# Fitting a minibinder to the strand and helix of a UspA domain

The surface covered by this binder lies on a UspA domain-containing protein and combines an exposed β-strand, a neighbouring helix and a loop near the N-terminus. The binder is a 66-residue miniprotein. All structures here were computed, and every verdict on binding is a prediction drawn from a modelled interface, not a measurement.

Target sequence: MFEIKPKRFHRILVGVDDAPDARAAFAYAVDKAVRDNSELGIVSIYETSGVNVYQFLDKDFTHSSREEMEKRIDQYVQAAIDYGVDPKKITAIVDQGERPAERICNHVIPEFEPDLLIVGSIGKSGSRKTVGSQASYMVKHAGTSVFVIRTNQDAAE

Starting binder: MDRRGGARILSAEYDPETGTHYFVLELPDATIYLRFPSPTDSEEDRALAEATARDTEDRFDELLAQ

Predicted structure:
């Protein structure tokens, strides 16, 4: 038969955490939002469980506070604007929790009401053998389409 | 760049436990897992999900090629 057109998504939510997978997810989400003329939600969920190893290894990110997380997400907002997303269509969401997937599905999604969730496959140092448990949770509980991005370039991180 | 003669969609299946059409796309620099909710396995939803997956592949490949 003839070509079936791709689904348009009207409210896209993207999870960001500076990992390569999440940066790739962000790049795609921003481009898709421009092409579909979508509302774009940018969400960052940071764990507050006292894991300071990431901050210790990244000297430019030496403090873990709500204000610093909001400053970080503002950089993502500005990048989306620079790419062409209408600033009036961007919602920045900073939240904290021990299980980011649960927080996204049970709190962020009901409030933002996306029809597409885009996330990276693995955060900081998880296994790369399978899609992580967070992605599995989101597929089961998000109620929306879910795209999980995994980069295959592991040359040095 | 195409590194194989096969389709870029590695797998396409329906998972009745989660009620989801599932696609795996393999690109030179990325693997993309796409899940589309579909309470029942319908041909229309599968075709729409596949068209969407193909568009996602094309767009993502173009973005990475920059």
């Amino acid at each position: 038969m003839f070509e079936i057109k791709p689904k348009r998504f009207h409210r896209i939510l993207v999870g960001v955490d500076d990992a390569p997978d999440a940066r790739a997810a962000f790049a795609y989400a921003v481009d898709k939002a421009v092409r579909d003329n979508s509302e774009l939600g940018i969400v960052s969920i940071y764990e507050t469980s006292g894991v300071n190893v990431y901050q210790f290894l990244d000297k430019d990110f030496t403090h873990s506070s709500r204000e610093e997380m909001e400053k970080r997400i503002d950089q993502y907002v500005q990048a989306a604007i620079d790419y062409g997303v209408d600033p009036k269509k961007i919602t920045a969401i900073v939240d904290q929790g021990e299980r980011p997937a649960e927080r996204i599905c049970n709190h962020v999604i009901p409030e933002f009401e996306p029809d597409l969730l885009i996330v990276g496959s693995i955060g900081k140092s998880g296994s790369r053998k399978t899609v992580g448990s967070q992605a599995s949770y989101m597929v089961k509980h998000a109620g929306t389409s879910v795209f999980v991005i995994r980069t295959n370039q592991d040359a040095a991180e | 760049m195409d590194r194989r003669g096969g389709a870029r969609i590695l797998s396409a299946e329906y998972d009745p436990e989660t009620g989801t059409h599932y696609f795996v796309l393999e690109l030179p620099d990325a693997t993309i897992y796409l899940r589309f909710p579909s309470p029942t396995d319908s041909e229309e939803d599968r075709a729409l999900a596949e068209a969407t997956a193909r568009d996602t592949e094309d767009r993502f490949d173009e973005l990475l090629a920059q």

At the start, the binder's third strand paired with the target's strand, joining the backbones of binder T31, Y33 and R35 to target R150, V148 and V146. The binder's first helix lay across the target's N-terminal loop and the helix bearing Y28, D31, K32 and R35. Substitutions always refer to the binder.

## F36L, A47S and D55N

This variant's predicted affinity was far lower than that of the starting design. Binder F36 had rested against target F9 and F147, A47 had grazed I4, and D55 had formed a salt bridge with K32. The substitutions removed an aromatic ring and a charge together, and no reliable bound arrangement emerged, so their effects could not be separated.

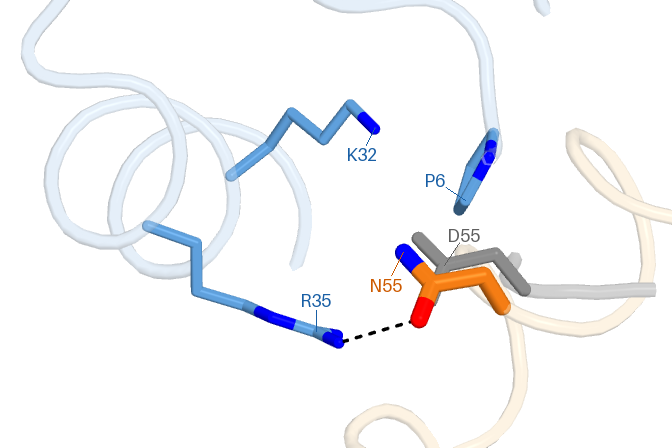
D55N beside target P6, K32 and R35, with the old side chain gray, the new one orange and target residues blue. These views use one predicted model apiece and draw its polar contacts as dashes; the description keeps to bonds found in a majority of the models.

## R35K

R35K was classed as affinity-enhancing in the prediction and was carried forward. Like arginine, lysine at this strand position touched target V139 and paired with the backbone of V146. It also lay against V146 and hydrogen-bonded to the backbones of V139 and A142, suggesting that its slimmer tip fitted the site better.

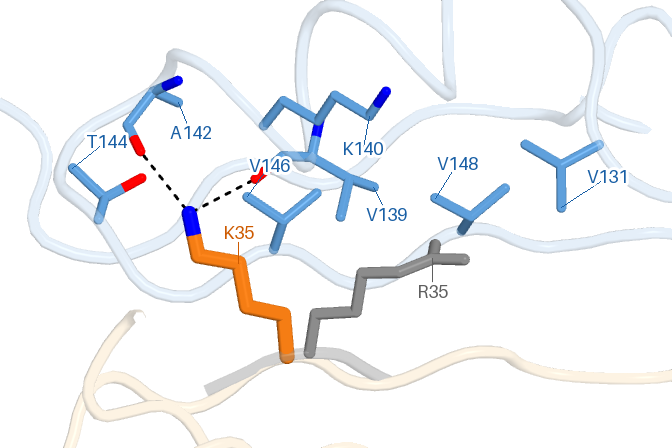
R35K with target V139, A142, V146 and their neighbours.

## I32V and A47E

Against the target, this variant was predicted to perform worse than the best design so far and was dropped. The shorter valine still met target I149, while glutamate in the binder's helix only brushed I4, where alanine had been in closer contact. Binder Y33 gained a hydrogen bond to target R150. These small shifts did not clearly explain the decline.

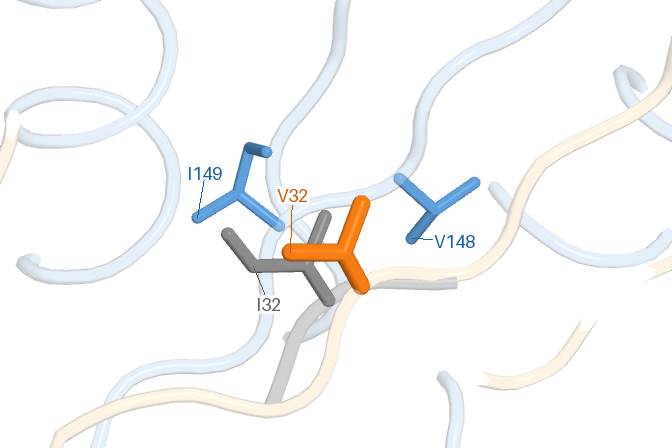
I32V with target V148 and I149.

## D29K, I32V and T56V

This combination was a predicted improvement and became the best design so far. Binder K29 kept the loop's backbone bond to target N152, and V32 only skimmed V148 and I149. V56 gave up threonine's hydrogen bond to target Y28 but stayed against Y28 and F147, while binder D55 took up a bond to Y28. A nonpolar residue plausibly suited those aromatic neighbours, although no substitution could be credited alone.

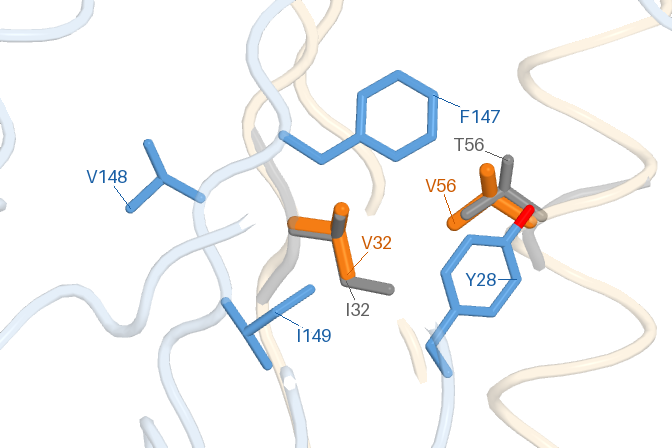
T56V and I32V with target Y28, F147, V148 and I149.

## F36Y and V56F

Modelled binding after F36Y and V56F was worse than that of the best design so far. On the binder's strand, Y36 contacted target K7 in place of F9 and F147. On its helix, the bulkier F56 kept target Y28 but exchanged F147 for I149. Both positions thus left F147, a possible reason for the decline.

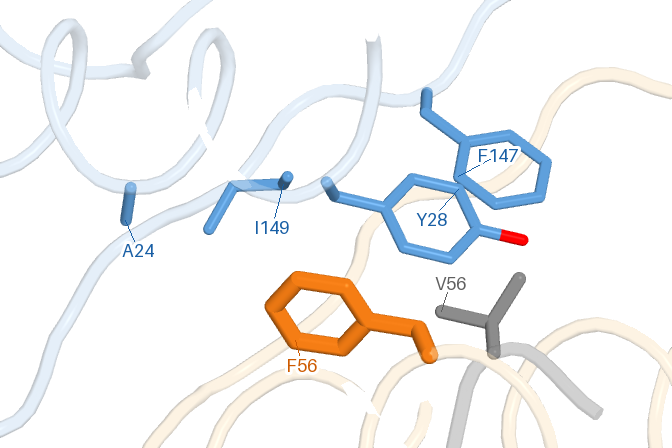
V56F with target A24, Y28, F147 and I149.

## V56A and L63F

This variant's computed affinity seemed about the same as that of the best design so far, which was retained. Binder A56 reached target Y28 but no longer F147, and F63 covered the same A27, Y28 and D31 as leucine had. Either both changes were mild or they offset each other.

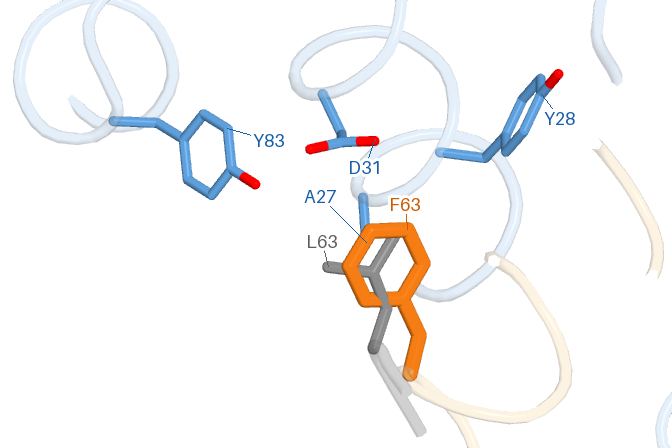
L63F with target A27, Y28, D31 and Y83.

## T31K, K35Q and D55I

The prediction classed this variant as strongly affinity-reducing, and it had no dependable docked structure. Binder T31 and K35 had belonged to the strand pairing, while D55 had bonded to target Y28 and formed salt bridges with target K32 and R35. Isoleucine can make none of those polar interactions, but the strand substitutions may also have contributed.

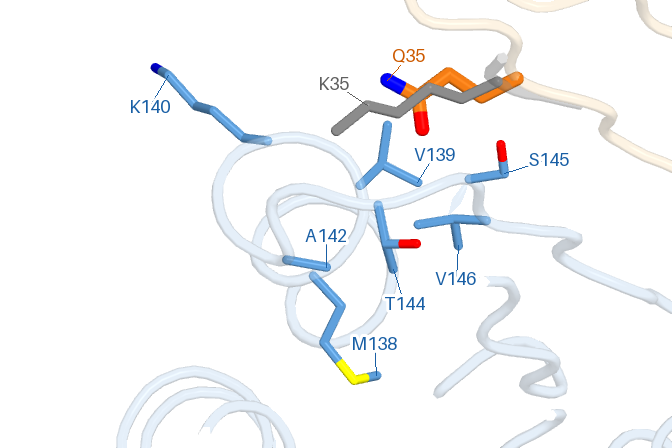
K35Q with target V139, A142, V146 and nearby residues.

## T31V and P37D

Against the target, this variant was expected to perform worse than the best design so far. Binder V31 preserved the backbone bond to target R150. D37 stayed against T144 but replaced proline's close fit to S145 with a hydrogen bond involving backbone, and binder K35 gained a bond to the target's T144 backbone. Extra hydrogen bonds were not enough, perhaps because proline's rigidity had helped shape the strand's end.

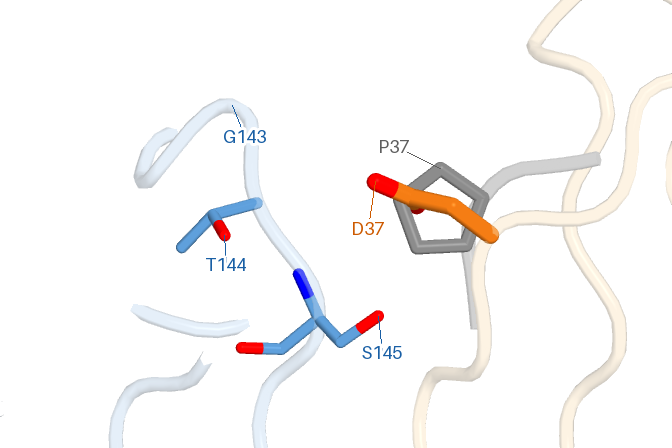
P37D with target G143, T144 and S145.

## A47F, T52L and D55M

These helix substitutions were a large predicted setback. Binder F47 lost alanine's contact with target I4, and L52 gave up threonine's hold on K7, meeting F9 and Y28 instead. M55 lay against target Y28, K32 and R35 but could form no salt bridges. Binder F36 also left target F9 and F147, suggesting that the interface had shifted once the helix lost its polar anchors.

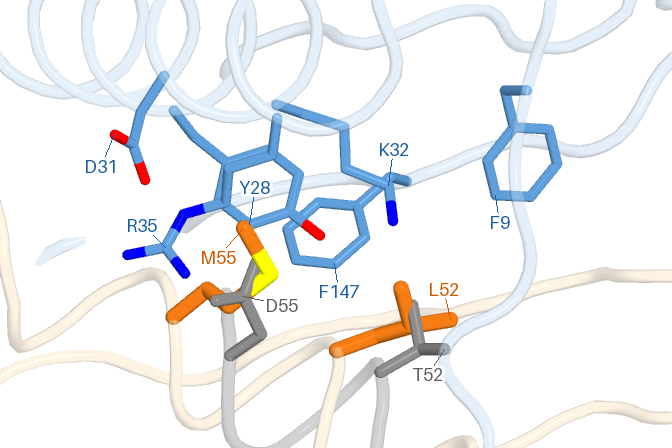
D55M and T52L with target F9, Y28, K32 and R35, the old binder laid onto the new pose.

## F36A, P37N and D55R

Predicted binding after these substitutions was far worse than that of the best design so far, and no trustworthy complex was obtained. Alanine removed the binder ring that had met target F9 and F147, and asparagine replaced the proline beside T144 and S145. Arginine put a positive charge where aspartate had faced target K32 and R35. Repulsion was plausible, though not isolated.

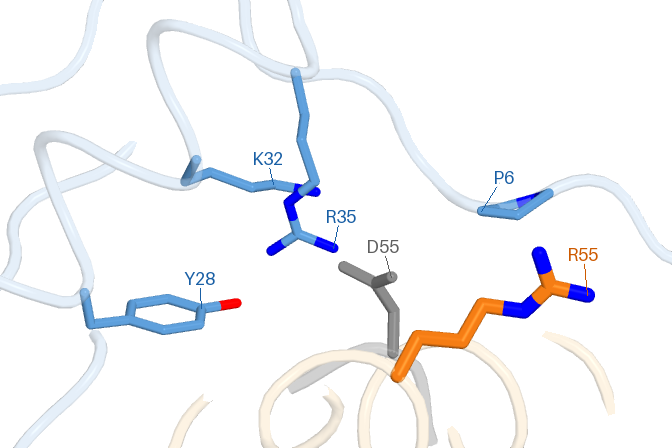
D55R with target P6, Y28, K32 and R35.

## K35Y and R59A

This variant's affinity appeared higher in the model than that of the best design so far, and both substitutions were carried forward. Binder Y35 lost lysine's hydrogen bond to target V139 but still lay against V139 and V146, nonpolar partners suited to a ring. Binder A59 kept target Y28, losing both a salt bridge with D31 and a like-charge encounter with target R35. Elsewhere, binder E26 gained a salt bridge to target R128, while binder D55 lost its bridge to target R35.

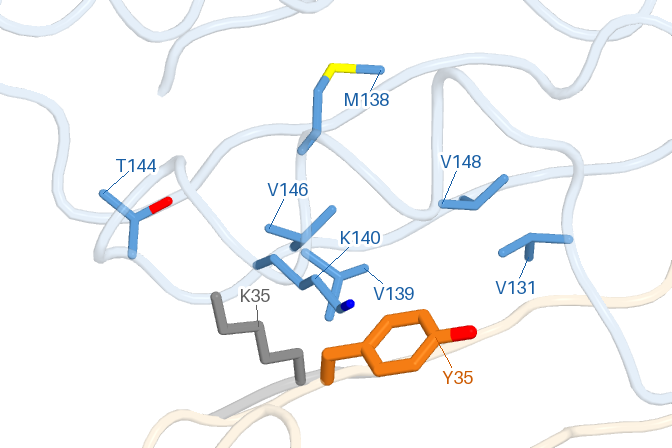
K35Y with target V139, V146 and surrounding residues.

## Y35K

Y35K was classed as affinity-reducing in the prediction, so tyrosine stayed. Lysine recovered its hydrogen bond to the backbone of target V139, while binder E26 and Y33 lost polar links to target R128. This lone reversal showed that tyrosine itself was favored, perhaps because covering the target's valines was worth more than lysine's bond.

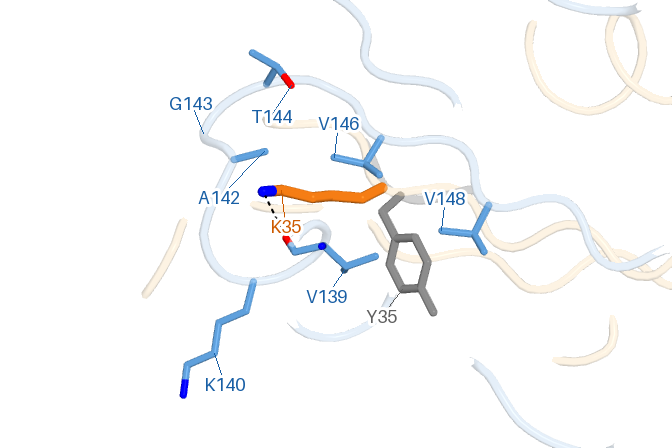
Y35K with target V139, A142, V146 and their neighbours.

## A59R and F60V

Against the target, this variant was predicted to outperform the best design so far and replaced it. The restored binder R59 regained its salt bridge with target D31, despite again approaching target R35. The smaller V60 kept target Y28 but lost I149, and binder D55 recovered its bridge to target R35. The renewed charge pairs may have helped, but their contribution could not be separated from that of F60V.

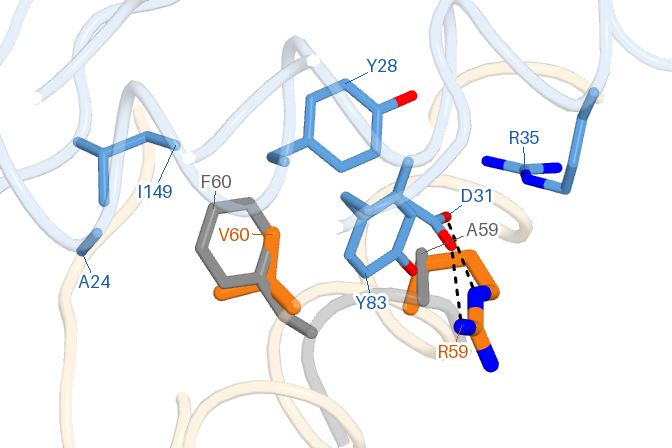
A59R and F60V with target Y28, D31, R35 and I149.

## E17R, Y33W and Y35K

This combination was a predicted setback. Binder loop position 17 had no lasting contact with the target before or after. W33 kept the strand pairing and contacts with target V131, V148 and R150, but lost tyrosine's contact with R128 and its hydrogen bond to R150. K35 again replaced a ring with a bond to target V139, and binder T18 left that valine.

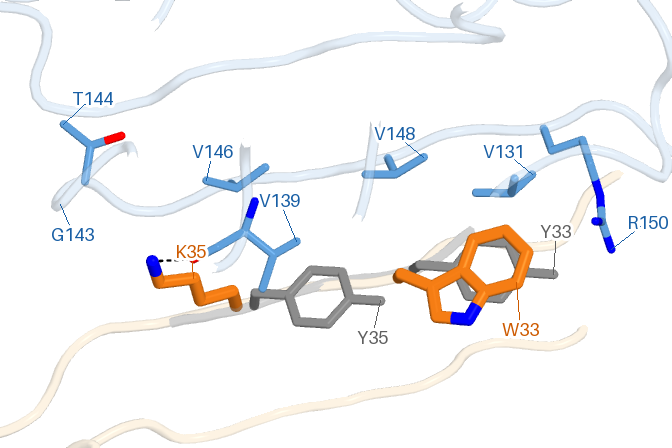
Y33W and Y35K with target V131, V139, V146, V148 and R150.

## D2Y and Y33W

Computed binding after D2Y and Y33W was on par with that of the best design so far, and neither was kept. Binder position 2 stayed clear of the target. W33 again covered target V131, V148 and R150 without the hydrogen bond to R150, suggesting that an aromatic face mattered more here than a hydroxyl.

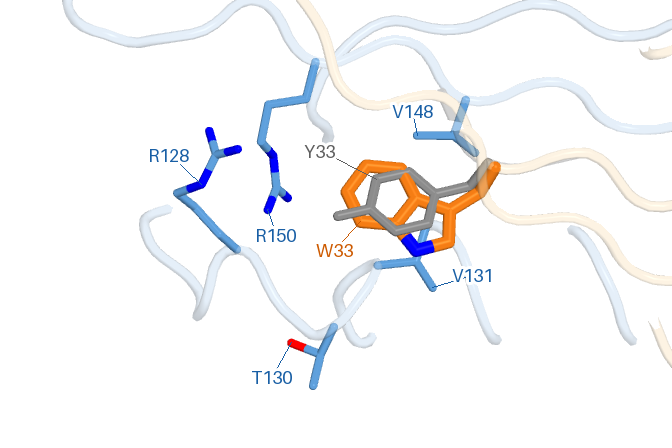
Y33W with target R128, T130, V131, V148 and R150.

## Y35K and E44R

This variant's predicted affinity was lower than that of the best design so far. Binder helix position 44 made no sustained target contact with either charge. K35 bonded to the backbone of target V139, while binder T18 lost V139 and Y33 lost its bond to R150. Lysine was the likelier cause, given its earlier result alone.

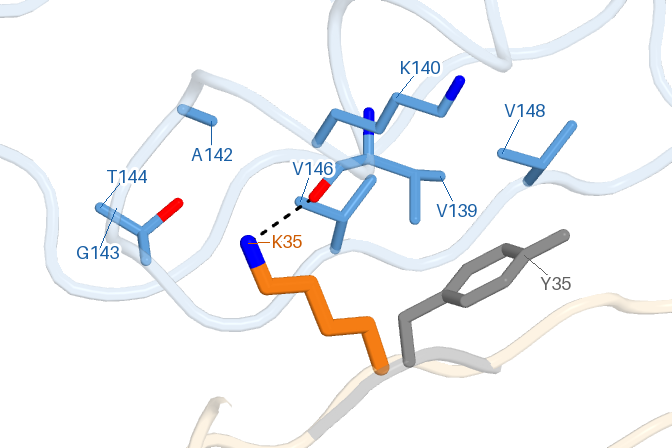
Y35K with target V139, K140, A142 and V146.

## E17R and Y33W

The prediction classed this pair as affinity-neutral, and it was not adopted. Binder R17 remained off the interface, while W33 traded target R128 and the bond to R150 for contacts with K129 and T130. The same pair had fared worse when accompanied by Y35K, which tied that earlier decline to the lysine substitution.

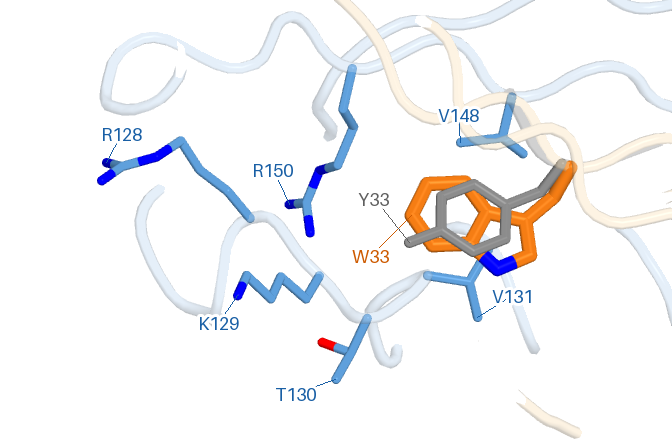
Y33W with target K129, T130, V131, V148 and R150.

## Y35K, E44R and A47E

Against the target, this variant was expected to do worse than the best design so far. Binder R44 found no stable partner, and E47 sat more closely against target I4 than alanine had. K35 made its usual bond to target V139, while binder T18 again lost that valine. Adding A47E did not rescue the other two substitutions.

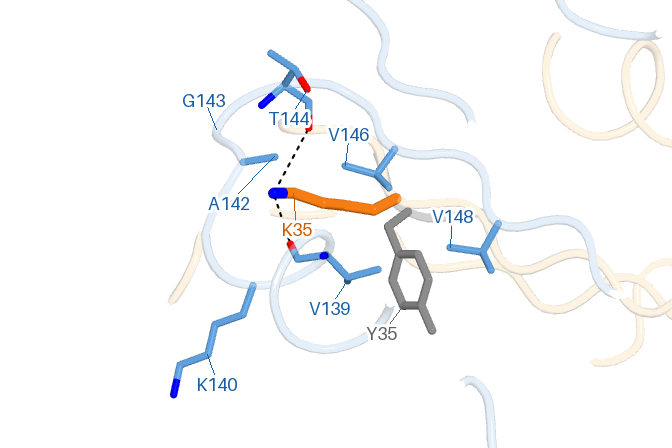
Y35K with target V139, A142, T144 and V146.

## A47E

A47E was a wash in the prediction and was not kept. Glutamate made fuller contact with target I4 than alanine had, while binder Y33 lost its hydrogen bond to target R150. The position appeared tolerant, as expected at the margin of an interface.

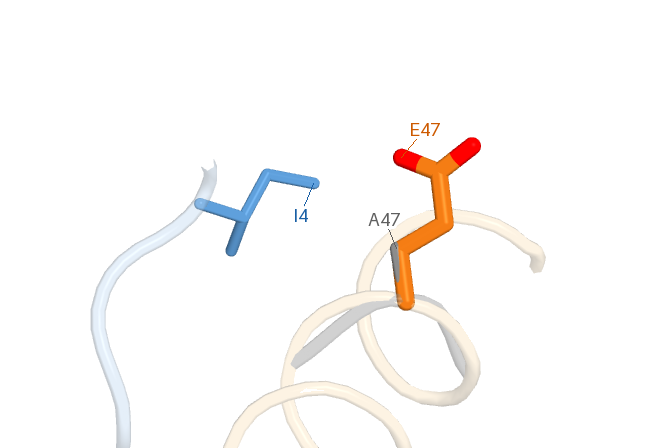
A47E with target I4.

## What this target wants from a binder

The best design overall came from the A59R and F60V variant. Relative to the start it carried D29K, I32V, R35Y, T56V and F60V, and its predicted binding was far better, with a confidently modelled interface.

Final binder: MDRRGGARILSAEYDPETGTHYFVLELPKATVYLYFPSPTDSEEDRALAEATARDVEDRVDELLAQ

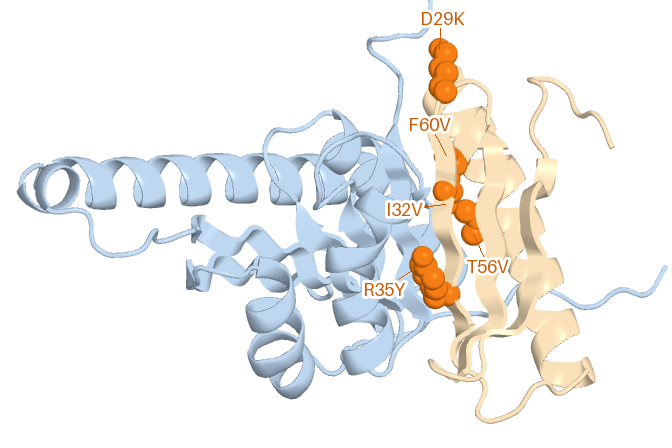
The final complex, with the target pale blue, the binder pale orange and side chains that differ from the start as orange spheres.

The predictions favored a binder strand paired through positions 31, 33 and 35 with target R150, V148 and V146. Position 33 accepted tyrosine or tryptophan over target V131 and V148. Position 35 gave the clearest preference: lysine beat arginine, and tyrosine beat lysine, against target V139 and V146. Binder L34 and F36 covered target F147, and P37 fitted against T144 and S145. Variants that changed F36 or P37 all fared worse, though always with other substitutions present.

On the binder's helix, the predictions favored modest nonpolar side chains at 56 and 60 around target Y28, with polar residues alongside: T52 bonding to the backbone of target K7, D55 facing target K32 and R35, and R59 pairing with target D31. Every variant that replaced D55 was predicted to be far worse, although none changed it alone. Little was gained at binder positions 2, 17, 44 or 47. The modelled results argued for avoiding loss of the negative charge at binder position 55, changes that pull F36 away from target F147, and trading the ring at binder position 35 for an extra hydrogen bond.